User: The target is a PBP domain-containing protein.

Target sequence: MLAVAVGLSVLLPSSLRAQTDAQPLLIVVSADNNDAPSADEVAQIFKRRKLFWSNGARIQPVNLPADHPLRQHFARTLLHLSPEAQEEYWNEQYFHGVLPPHVLASEAAVRRFVGDTRAGIGYLSACEAGAHLRVILQVRPDGHLEAPGDLPDCR

Starting minibinder sequence: MAETIKELKKGLEKVKKQPFEPKYLPFIAALEKAIEALAKGDLETALRYRSAAKSSVSPEEARKAFLRLFELIIAFEVALYNAL

Predicted starting complex, target first:
Amino acid sequence: MLAVAVGLSVLLPSSLRAQTDAQPLLIVVSADNNDAPSADEVAQIFKRRKLFWSNGARIQPVNLPADHPLRQHFARTLLHLSPEAQEEYWNEQYFHGVLPPHVLASEAAVRRFVGDTRAGIGYLSACEAGAHLRVILQVRPDGHLEAPGDLPDCR
Amino acid sequence: MAETIKELKKGLEKVKKQPFEPKYLPFIAALEKAIEALAKGDLETALRYRSAAKSSVSPEEARKAFLRLFELIIAFEVALYNAL
């Protein structure tokens, strides 16, 4: 009799239609900002670990509220942090005098802030992208990162 | 908003208490009026005084020479854009 070792493995369903984030996510800066941070650098910016643009201006990252679907999408795909890990991170940073990015109440507020603030960086759905912003990264609904191209349909 | 205004006013007091070059007086005065207008919900007046403050000295120049003032204008703008 052959002894068969049975490993317990948790299989995720291959048909995960739970990806309800149908809209792509656009990482945006002011049209005047010529920097092109990588995805890893964007993560460091929102963790307040990268503090300055190449011209010496202090980076001003802005978040949407914690329960906003785009914020949850951003944290999952770019920060790779669960809500618990984010809380632990910012609790530790507090003892070093480092506060999280400012929270803006809506995508419209993010669009206005980033458009008016050369040092600003934020994220928006494709529906909110405007002419005074420069898209530096695009995140597909499935989480795949790509360079900016034609703006996807907002749905 | 009341807590946000309280924090902006506290930051403004810290700015006024530290030494600074006289060229920052118009910026500080305009920003004070902008914060007062925001506290009253007068967003149009708050926008006008924000523009006046930024035209007297650029925020980038303030960052290099007067970091506390730069941080205050950014906190004010976050509060303003949240109210629009």
């Amino acid at each position: 009799m052959l002894a068969v070792a049975v490993g317990l493995s948790v299989l995720l369903p291959s048909s995960l239609r739970a990806q309800t984030d149908a809209q792509p996510l656009l990482i945006v800066v002011s049209a005047d900002n010529n920097d092109a941070p990588s995805a890893d650098e964007v993560a460091q910016i929102f963790k307040r670990r990268k503090l300055f643009w190449s011209n010496g201006a202090r980076i001003q990252p802005v978040n949407l509220p914690a329960d906003h679907p785009l914020r949850q999408h951003f944290a999952r795909t770019l920060l790779h942090l669960s809500p618990e890990a984010q809380e632990e991170y910012w609790n530790e940073q507090y003892f070093h005098g480092v506060l999280p990015p400012h929270v803006l109440a809506s995508e419209a507020a993010v669009r206005r802030f980033v458009g008016d603030t050369r040092a600003g960086i934020g994220y928006l759905s494709a529906c909110e992208a405007g002419a005074h912003l420069r898209v530096i990264l695009q995140v597909r609904p499935d989480g795949h990162l790509e360079a900016p191209g034609d703006l996807p349909d907002c749905r | 908003m009341a807590e946000t205004i309280k924090e902006l006013k506290k930051g403004l007091e810290k700015v006024k208490k530290q030494p600074f070059e006289p060229k920052y007086l118009p910026f500080i005065a305009a920003l004070e009026k902008a914060i007062e207008a925001l506290a009253k919900g007068d967003l149009e007046t708050a926008l006008r005084y924000r523009s006046a403050a930024k035209s007297s000295v650029s925020p980038e120049e303030a960052r290099k020479a007067f970091l506390r003032l730069f941080e205050l204008i950014i906190a004010f703008e976050v509060a303003l854009y949240n109210a629009l």

Reply: All structures and binding effects discussed here come from prediction rather than measurement.

User: The first step is L84F. Is this variant predicted to be a poorer binder than the starting design?

Reply: Yes, L84F gives a poorer predicted binder. Leu84, in the binder's terminal loop, rests against the target's Arg112. With phenylalanine there, the complex has no reliable arrangement. The larger, stiffer ring may fit poorly where leucine sits. The starting design remains the running best.

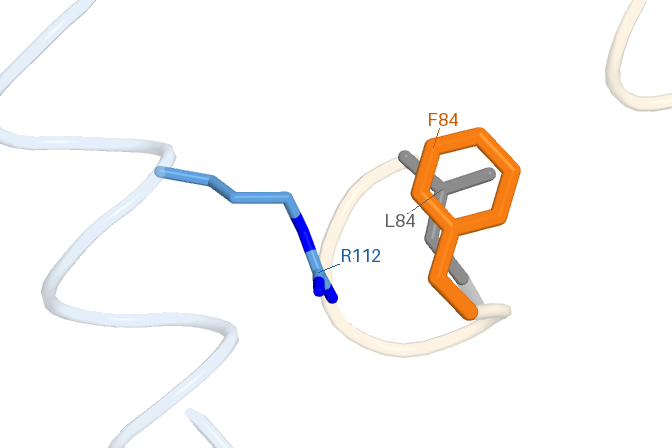
L84F beside target Arg112, overlaid on the earlier pose, with the old side chain gray, the new one orange and target residues blue. Throughout, dashed lines are the polar contacts of just the one model drawn; the description keeps to bonds found in a majority of the models.

User: Is A83E with L84D predicted to improve on the running best?

Reply: No, the pair is a predicted setback. Binder Ala83, in helix 5, has no consistent target contact, while Leu84 leans on target Arg112. Acids might seem natural partners for an arginine, but this variant cannot be placed with confidence. Losing leucine's nonpolar surface may outweigh any charge attraction, though the mutations cannot be judged separately.

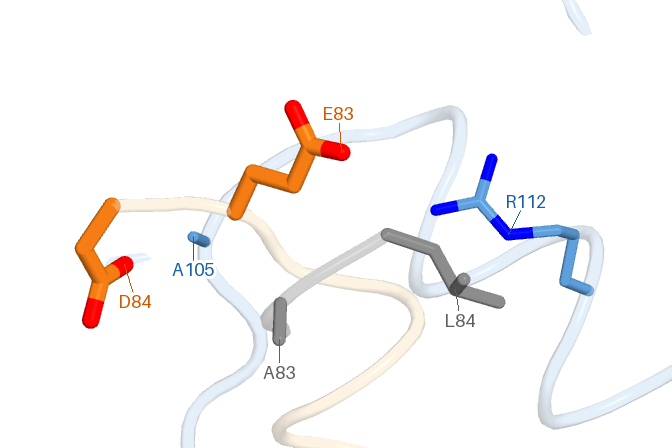
A83E and L84D with target Ala105 and Arg112, overlaid on the earlier pose.

User: Any binding benefit from R50K with N82I?

Reply: None, together they are a predicted liability. Binder Arg50, in helix 3, only grazes target Asp116. Binder Asn82, in helix 5, hydrogen-bonds to the target backbone at Val103 and Ala105 and lies against Leu104 and Ala105. The variant has no dependable binding mode. Isoleucine's side chain cannot form those bonds, a plausible cause, but R50K may contribute.

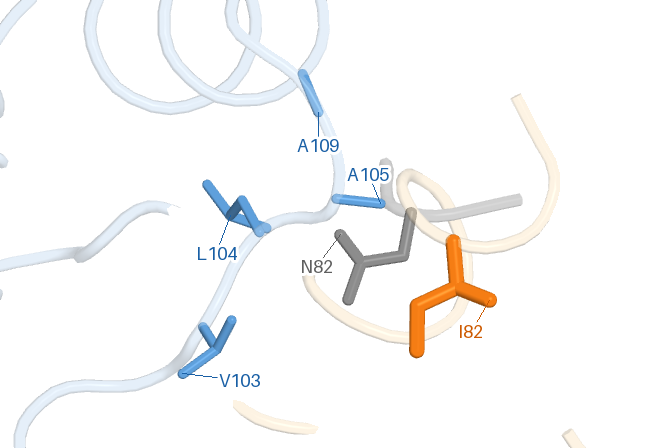
N82I with target Val103, Leu104, Ala105 and Ala109, overlaid on the earlier pose.

User: Is the R63Q variant a poorer binder than the running best?

Reply: No, it is predicted to bind better, and R63Q is carried forward. In the binder's helix 4, Arg63 lies against the target loop at Ala57 and Arg58. Glutamine keeps the Ala57 contact, and binder Ile74 and Glu77 now reach target Phe113. Removing a positive charge beside the target's Arg58 may relieve repulsion and let the binder settle.

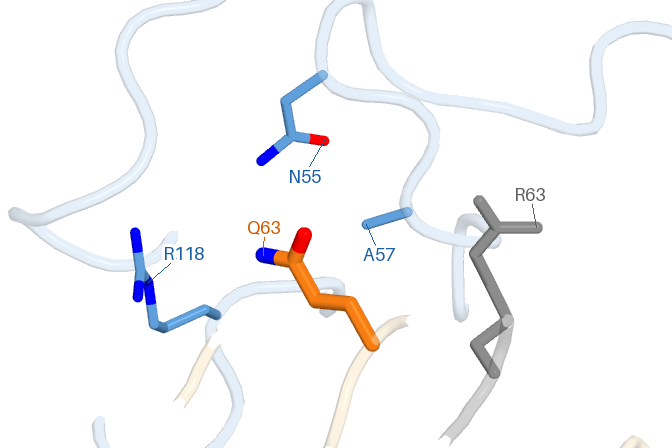
R63Q with target Asn55, Ala57 and Arg118, the old binder overlaid on the new pose.

User: Would N82W be an improvement on the running best?

Reply: No, N82W is a large predicted setback. The binder's Asn82 bonds to the backbone of target Val103 and Ala105 and touches Leu104, whereas the tryptophan variant finds no convincing placement. A bulky indole probably cannot reproduce the geometry of a small amide that both donates and accepts hydrogen bonds.

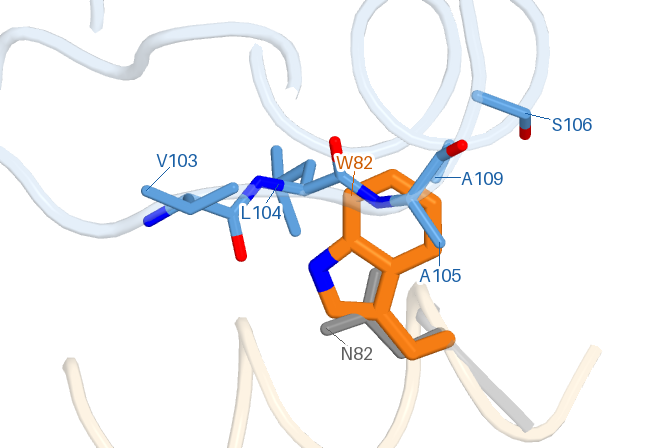
N82W with target Val103 to Ser106 and Ala109, overlaid on the earlier pose.

User: Does I74L bring any binding benefit?

Reply: None, it is a predicted liability. Ile74, in the binder's helix 5, sits against target Gln60 and Phe113. Leucine keeps both and also reaches target His102, so the contacts do not explain the loss. Touching more residues need not mean fitting better.

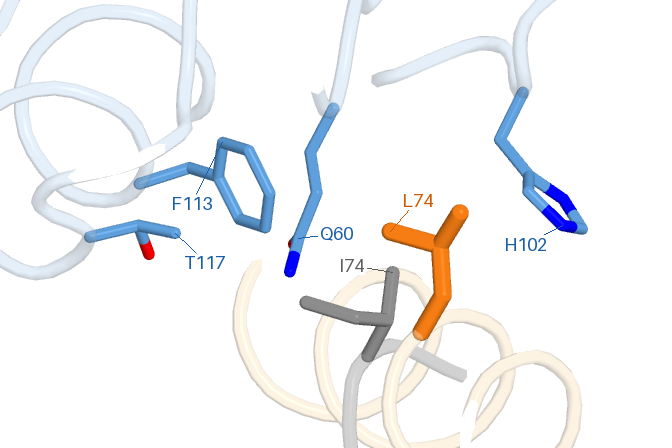
I74L with target Gln60, His102, Phe113 and Thr117.

User: Does I74R make a poorer binder than the running best?

Reply: Yes, its predicted binding is poorer. Isoleucine's packing against target Gln60 and Phe113 gives way to an uncertain complex. Arginine is long and charged, but since leucine also loses, this site may prefer isoleucine's particular branched shape. The binder keeps Ile74.

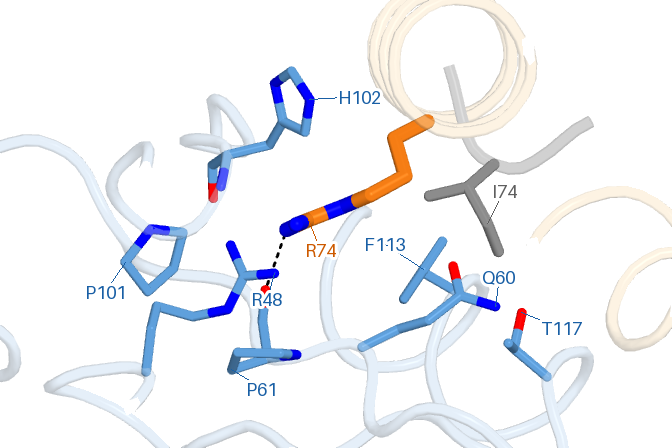
I74R with nearby target residues, including Gln60, His102 and Phe113.

User: Is N82Y expected to improve on the running best?

Reply: No, N82Y is expected to bind far worse. No trustworthy arrangement replaces the one in which binder Asn82 holds the backbone of target Val103 and Ala105. Tyrosine can hydrogen-bond, but its hydroxyl sits beyond a large ring. As with tryptophan, the likely problem is size and reach.

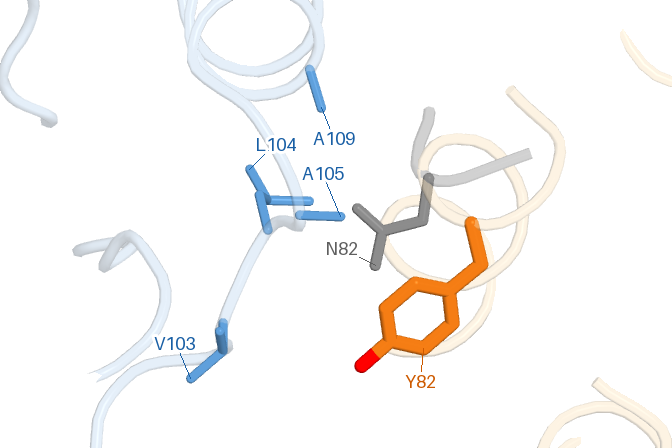
N82Y with target Val103, Leu104, Ala105 and Ala109, overlaid on the earlier pose.

User: Any binding benefit from E77S?

Reply: Yes, a large predicted benefit, and E77S joins R63Q in the running best. At this position in the binder's helix 5, glutamate and serine both touch target Phe113. With serine, binder Arg50 also gains a hydrogen bond to the backbone of target Asp116. A small, neutral side chain may suit the aromatic surface better, sparing the cost of partly burying a charge and leaving room for neighbouring groups to approach.

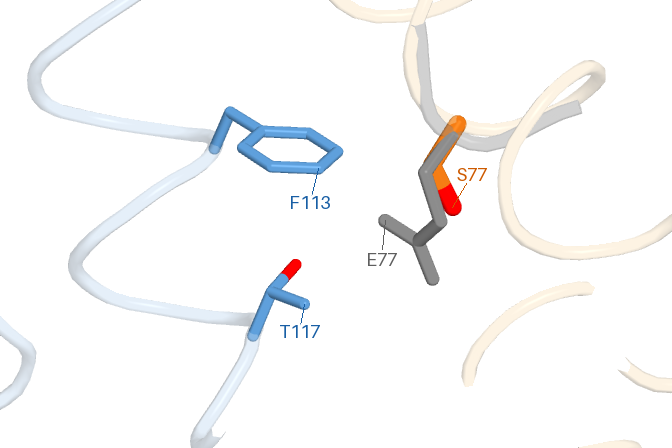
E77S with target Phe113 and Thr117.

User: Is the V78K variant a poorer binder than the running best?

Reply: Yes, far poorer in the predictions. Val78, in the binder's helix 5, nestles against target His102, Leu104 and Phe113. With lysine, the binder has no reliable position on the target. That largely nonpolar patch probably offers a charged amine little compensation for leaving water.

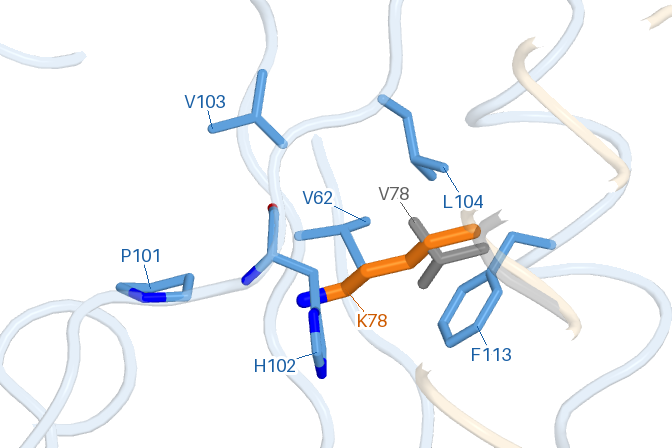
V78K with target residues including His102, Leu104 and Phe113, overlaid on the earlier pose.

User: Is Y81G predicted to be an improvement?

Reply: No, it is a large predicted setback. Tyr81, also in the binder's helix 5, spreads across target Ala109, Arg112, Phe113 and Asp116 and hydrogen-bonds to Asp116. Glycine has no side chain to do either job, and the modelled complex becomes uncertain. Its flexibility may also weaken the helix.

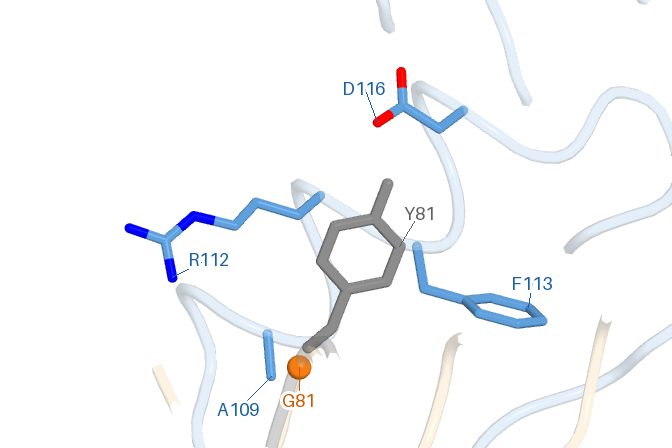
Y81G with target Ala109, Arg112, Phe113 and Asp116, overlaid on the earlier pose.

User: Does binding gain anything from Q63F?

Reply: No, Q63F is a severe predicted liability. In the running best, binder Gln63 now hydrogen-bonds to the backbone of target Gly56 and Arg58 and lies against Ala57 and Arg58. Phenylalanine makes no lasting target contact. Binder Phe70 gains a contact with target Ala119, but binder Lys54 loses its bond to the backbone of target Asp116. The target loop seems to want a hydrogen-bonding partner, which a hydrocarbon ring cannot supply.

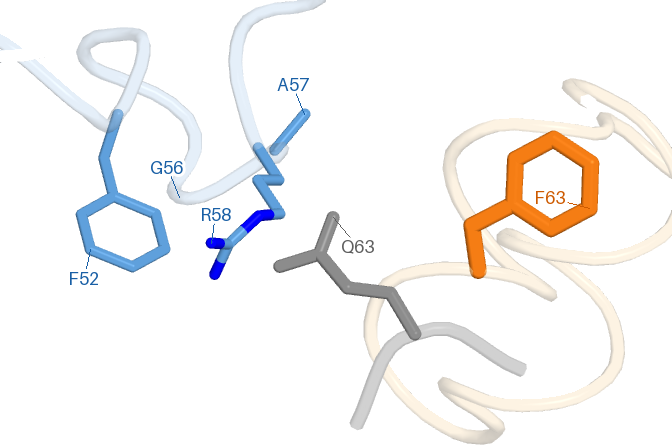
Q63F with target Phe52, Gly56, Ala57 and Arg58.

User: Does E60L with I73F give a poorer binder than the running best?

Reply: No, a better predicted binder, and both mutations are kept. In the binder's helix 4, Glu60 only brushes target Asn55, whereas leucine settles on target Ala57. Binder position 73, in helix 5, has no consistent target contact with either side chain. Elsewhere, the binder's Arg50 gains packing on target Asp116, its Ile74 trades target Phe113 for His102, and its Phe70 leaves target Gln60. Leucine's nonpolar contact may help, but neither mutation can be credited alone.

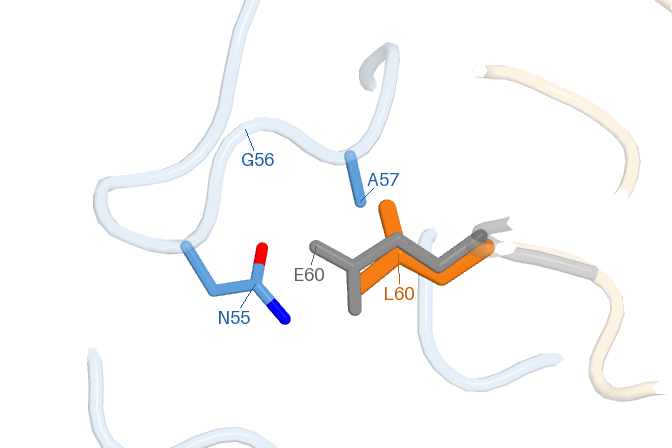
E60L with target Asn55, Gly56 and Ala57.

User: Would Q63V improve on the running best?

Reply: No, predicted binding declines. Valine still touches target Arg58 but gives up glutamine's bonds to the loop backbone and its contact with target Ala57. Binder Leu60, Phe70 and Ile74 pick up target Gly56, Gln60 and Phe113 respectively, with Ile74 leaving target His102. That packing apparently cannot make up for the lost hydrogen bonds.

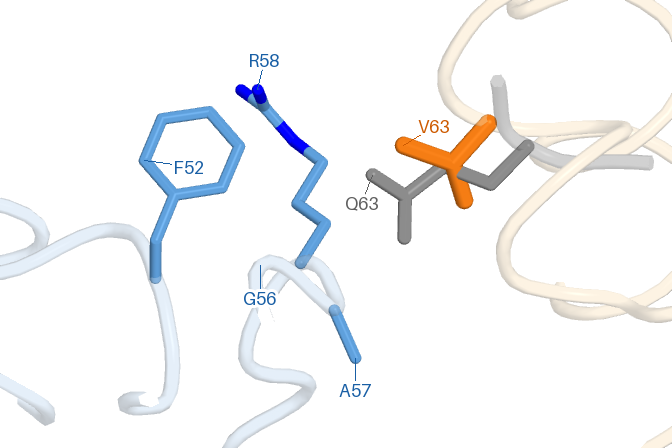
Q63V with target Phe52, Gly56, Ala57 and Arg58.

User: Any binding benefit from K64E?

Reply: None, it is a predicted liability. Lys64, in the binder's helix 4, skims target Asn55, and glutamate only skims target Gly56. Such faint contacts do not explain the result, though reversing the charge could matter over a longer range.

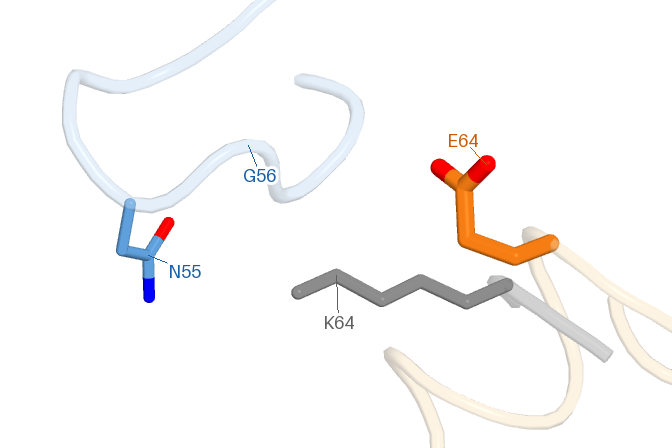
K64E with target Asn55 and Gly56.

User: Is the variant with Q63D and V78Y a poorer binder than the running best?

Reply: Yes, it is predicted to be poorer. Binder Asp63 loses glutamine's hold on target Gly56, Ala57 and Arg58, while binder Tyr78 meets target His102, Leu104 and Phe113, as valine does. The binder's Leu60 also leaves target Ala57, and its Ile74 shifts from target His102 to Phe113. Aspartate is shorter and lacks glutamine's hydrogen-bond donor, which may explain the decline, but tyrosine's bulk could contribute.

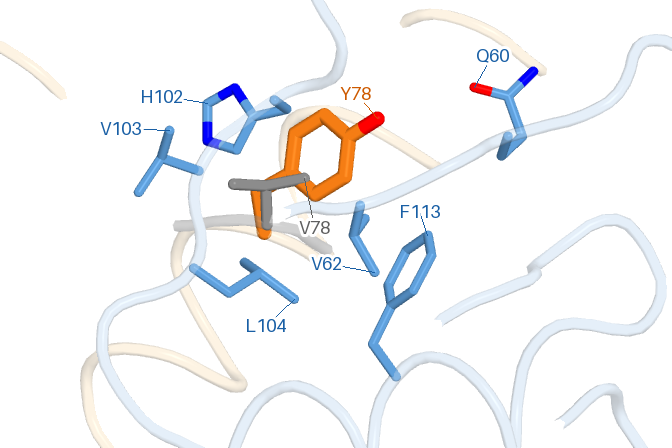
V78Y with target residues including His102, Leu104 and Phe113.

User: Is F66S predicted to be an improvement on the running best?

Reply: Yes, a predicted improvement, and F66S is carried forward. Position 66 lies in a binder loop, where neither side chain steadily touches the target. Binder Phe70 regains target Gln60, and binder Ile74 moves from target His102 to Phe113. The effect seems indirect: a small polar residue may let the loop position helix 5 differently.

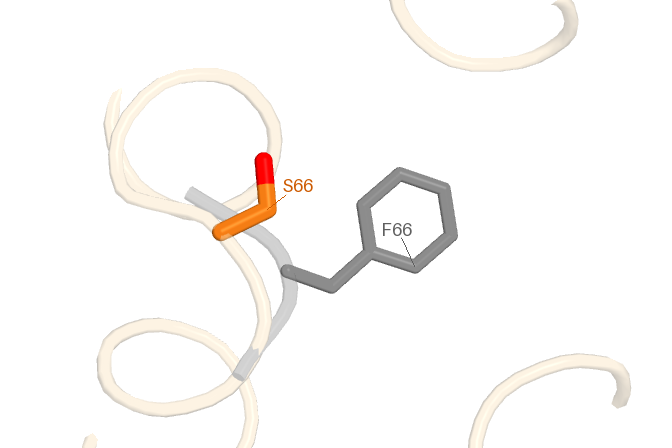
F66S, with no target residue close enough to be drawn.

User: Which design is best overall?

Reply: The one carrying E60L, R63Q, F66S, I73F and E77S. It is predicted to bind far better than the start, with a confidently modelled interface.

Final sequence: MAETIKELKKGLEKVKKQPFEPKYLPFIAALEKAIEALAKGDLETALRYRSAAKSSVSPLEAQKASLRLFELFIAFSVALYNAL

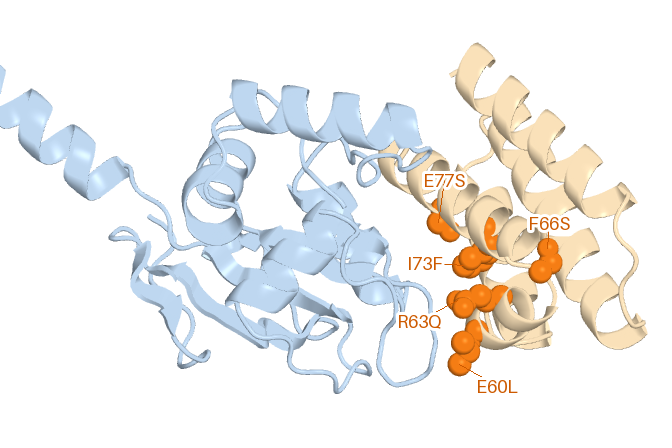
The final complex, with the target pale blue, the binder pale orange and side chains that differ from the start as orange spheres.

User: What does this target want from a binder?

Reply: The predictions favor a binder helix that covers target Phe113 with Ile74, a small neutral Ser77, a compact nonpolar Val78 and an aromatic Tyr81, which also hydrogen-bonds to target Asp116. Near its end, Asn82 offers a short amide to the backbone of target Val103 and Ala105, and binder Leu84 rests on target Arg112.

At the target loop from Asn55 to Arg58, they favor binder Gln63, a neutral amide long enough to reach the backbone. In the best design, binder Leu60 packs alongside, binder Glu71 forms a salt bridge with target Arg58, and binder Arg50 and Lys54 bond to the backbone of target Asp116, although no step isolates these supporting residues. Away from the interface, serine is favored over phenylalanine at binder position 66.

On the binder, the predictions argue against positive charge at 63, 74 or 78, bulky rings at 63, 82 or 84, glutamate at 64, and stripping away the side chain of Tyr81. Even leucine for Ile74 is disfavored, so shape appears to matter alongside chemistry.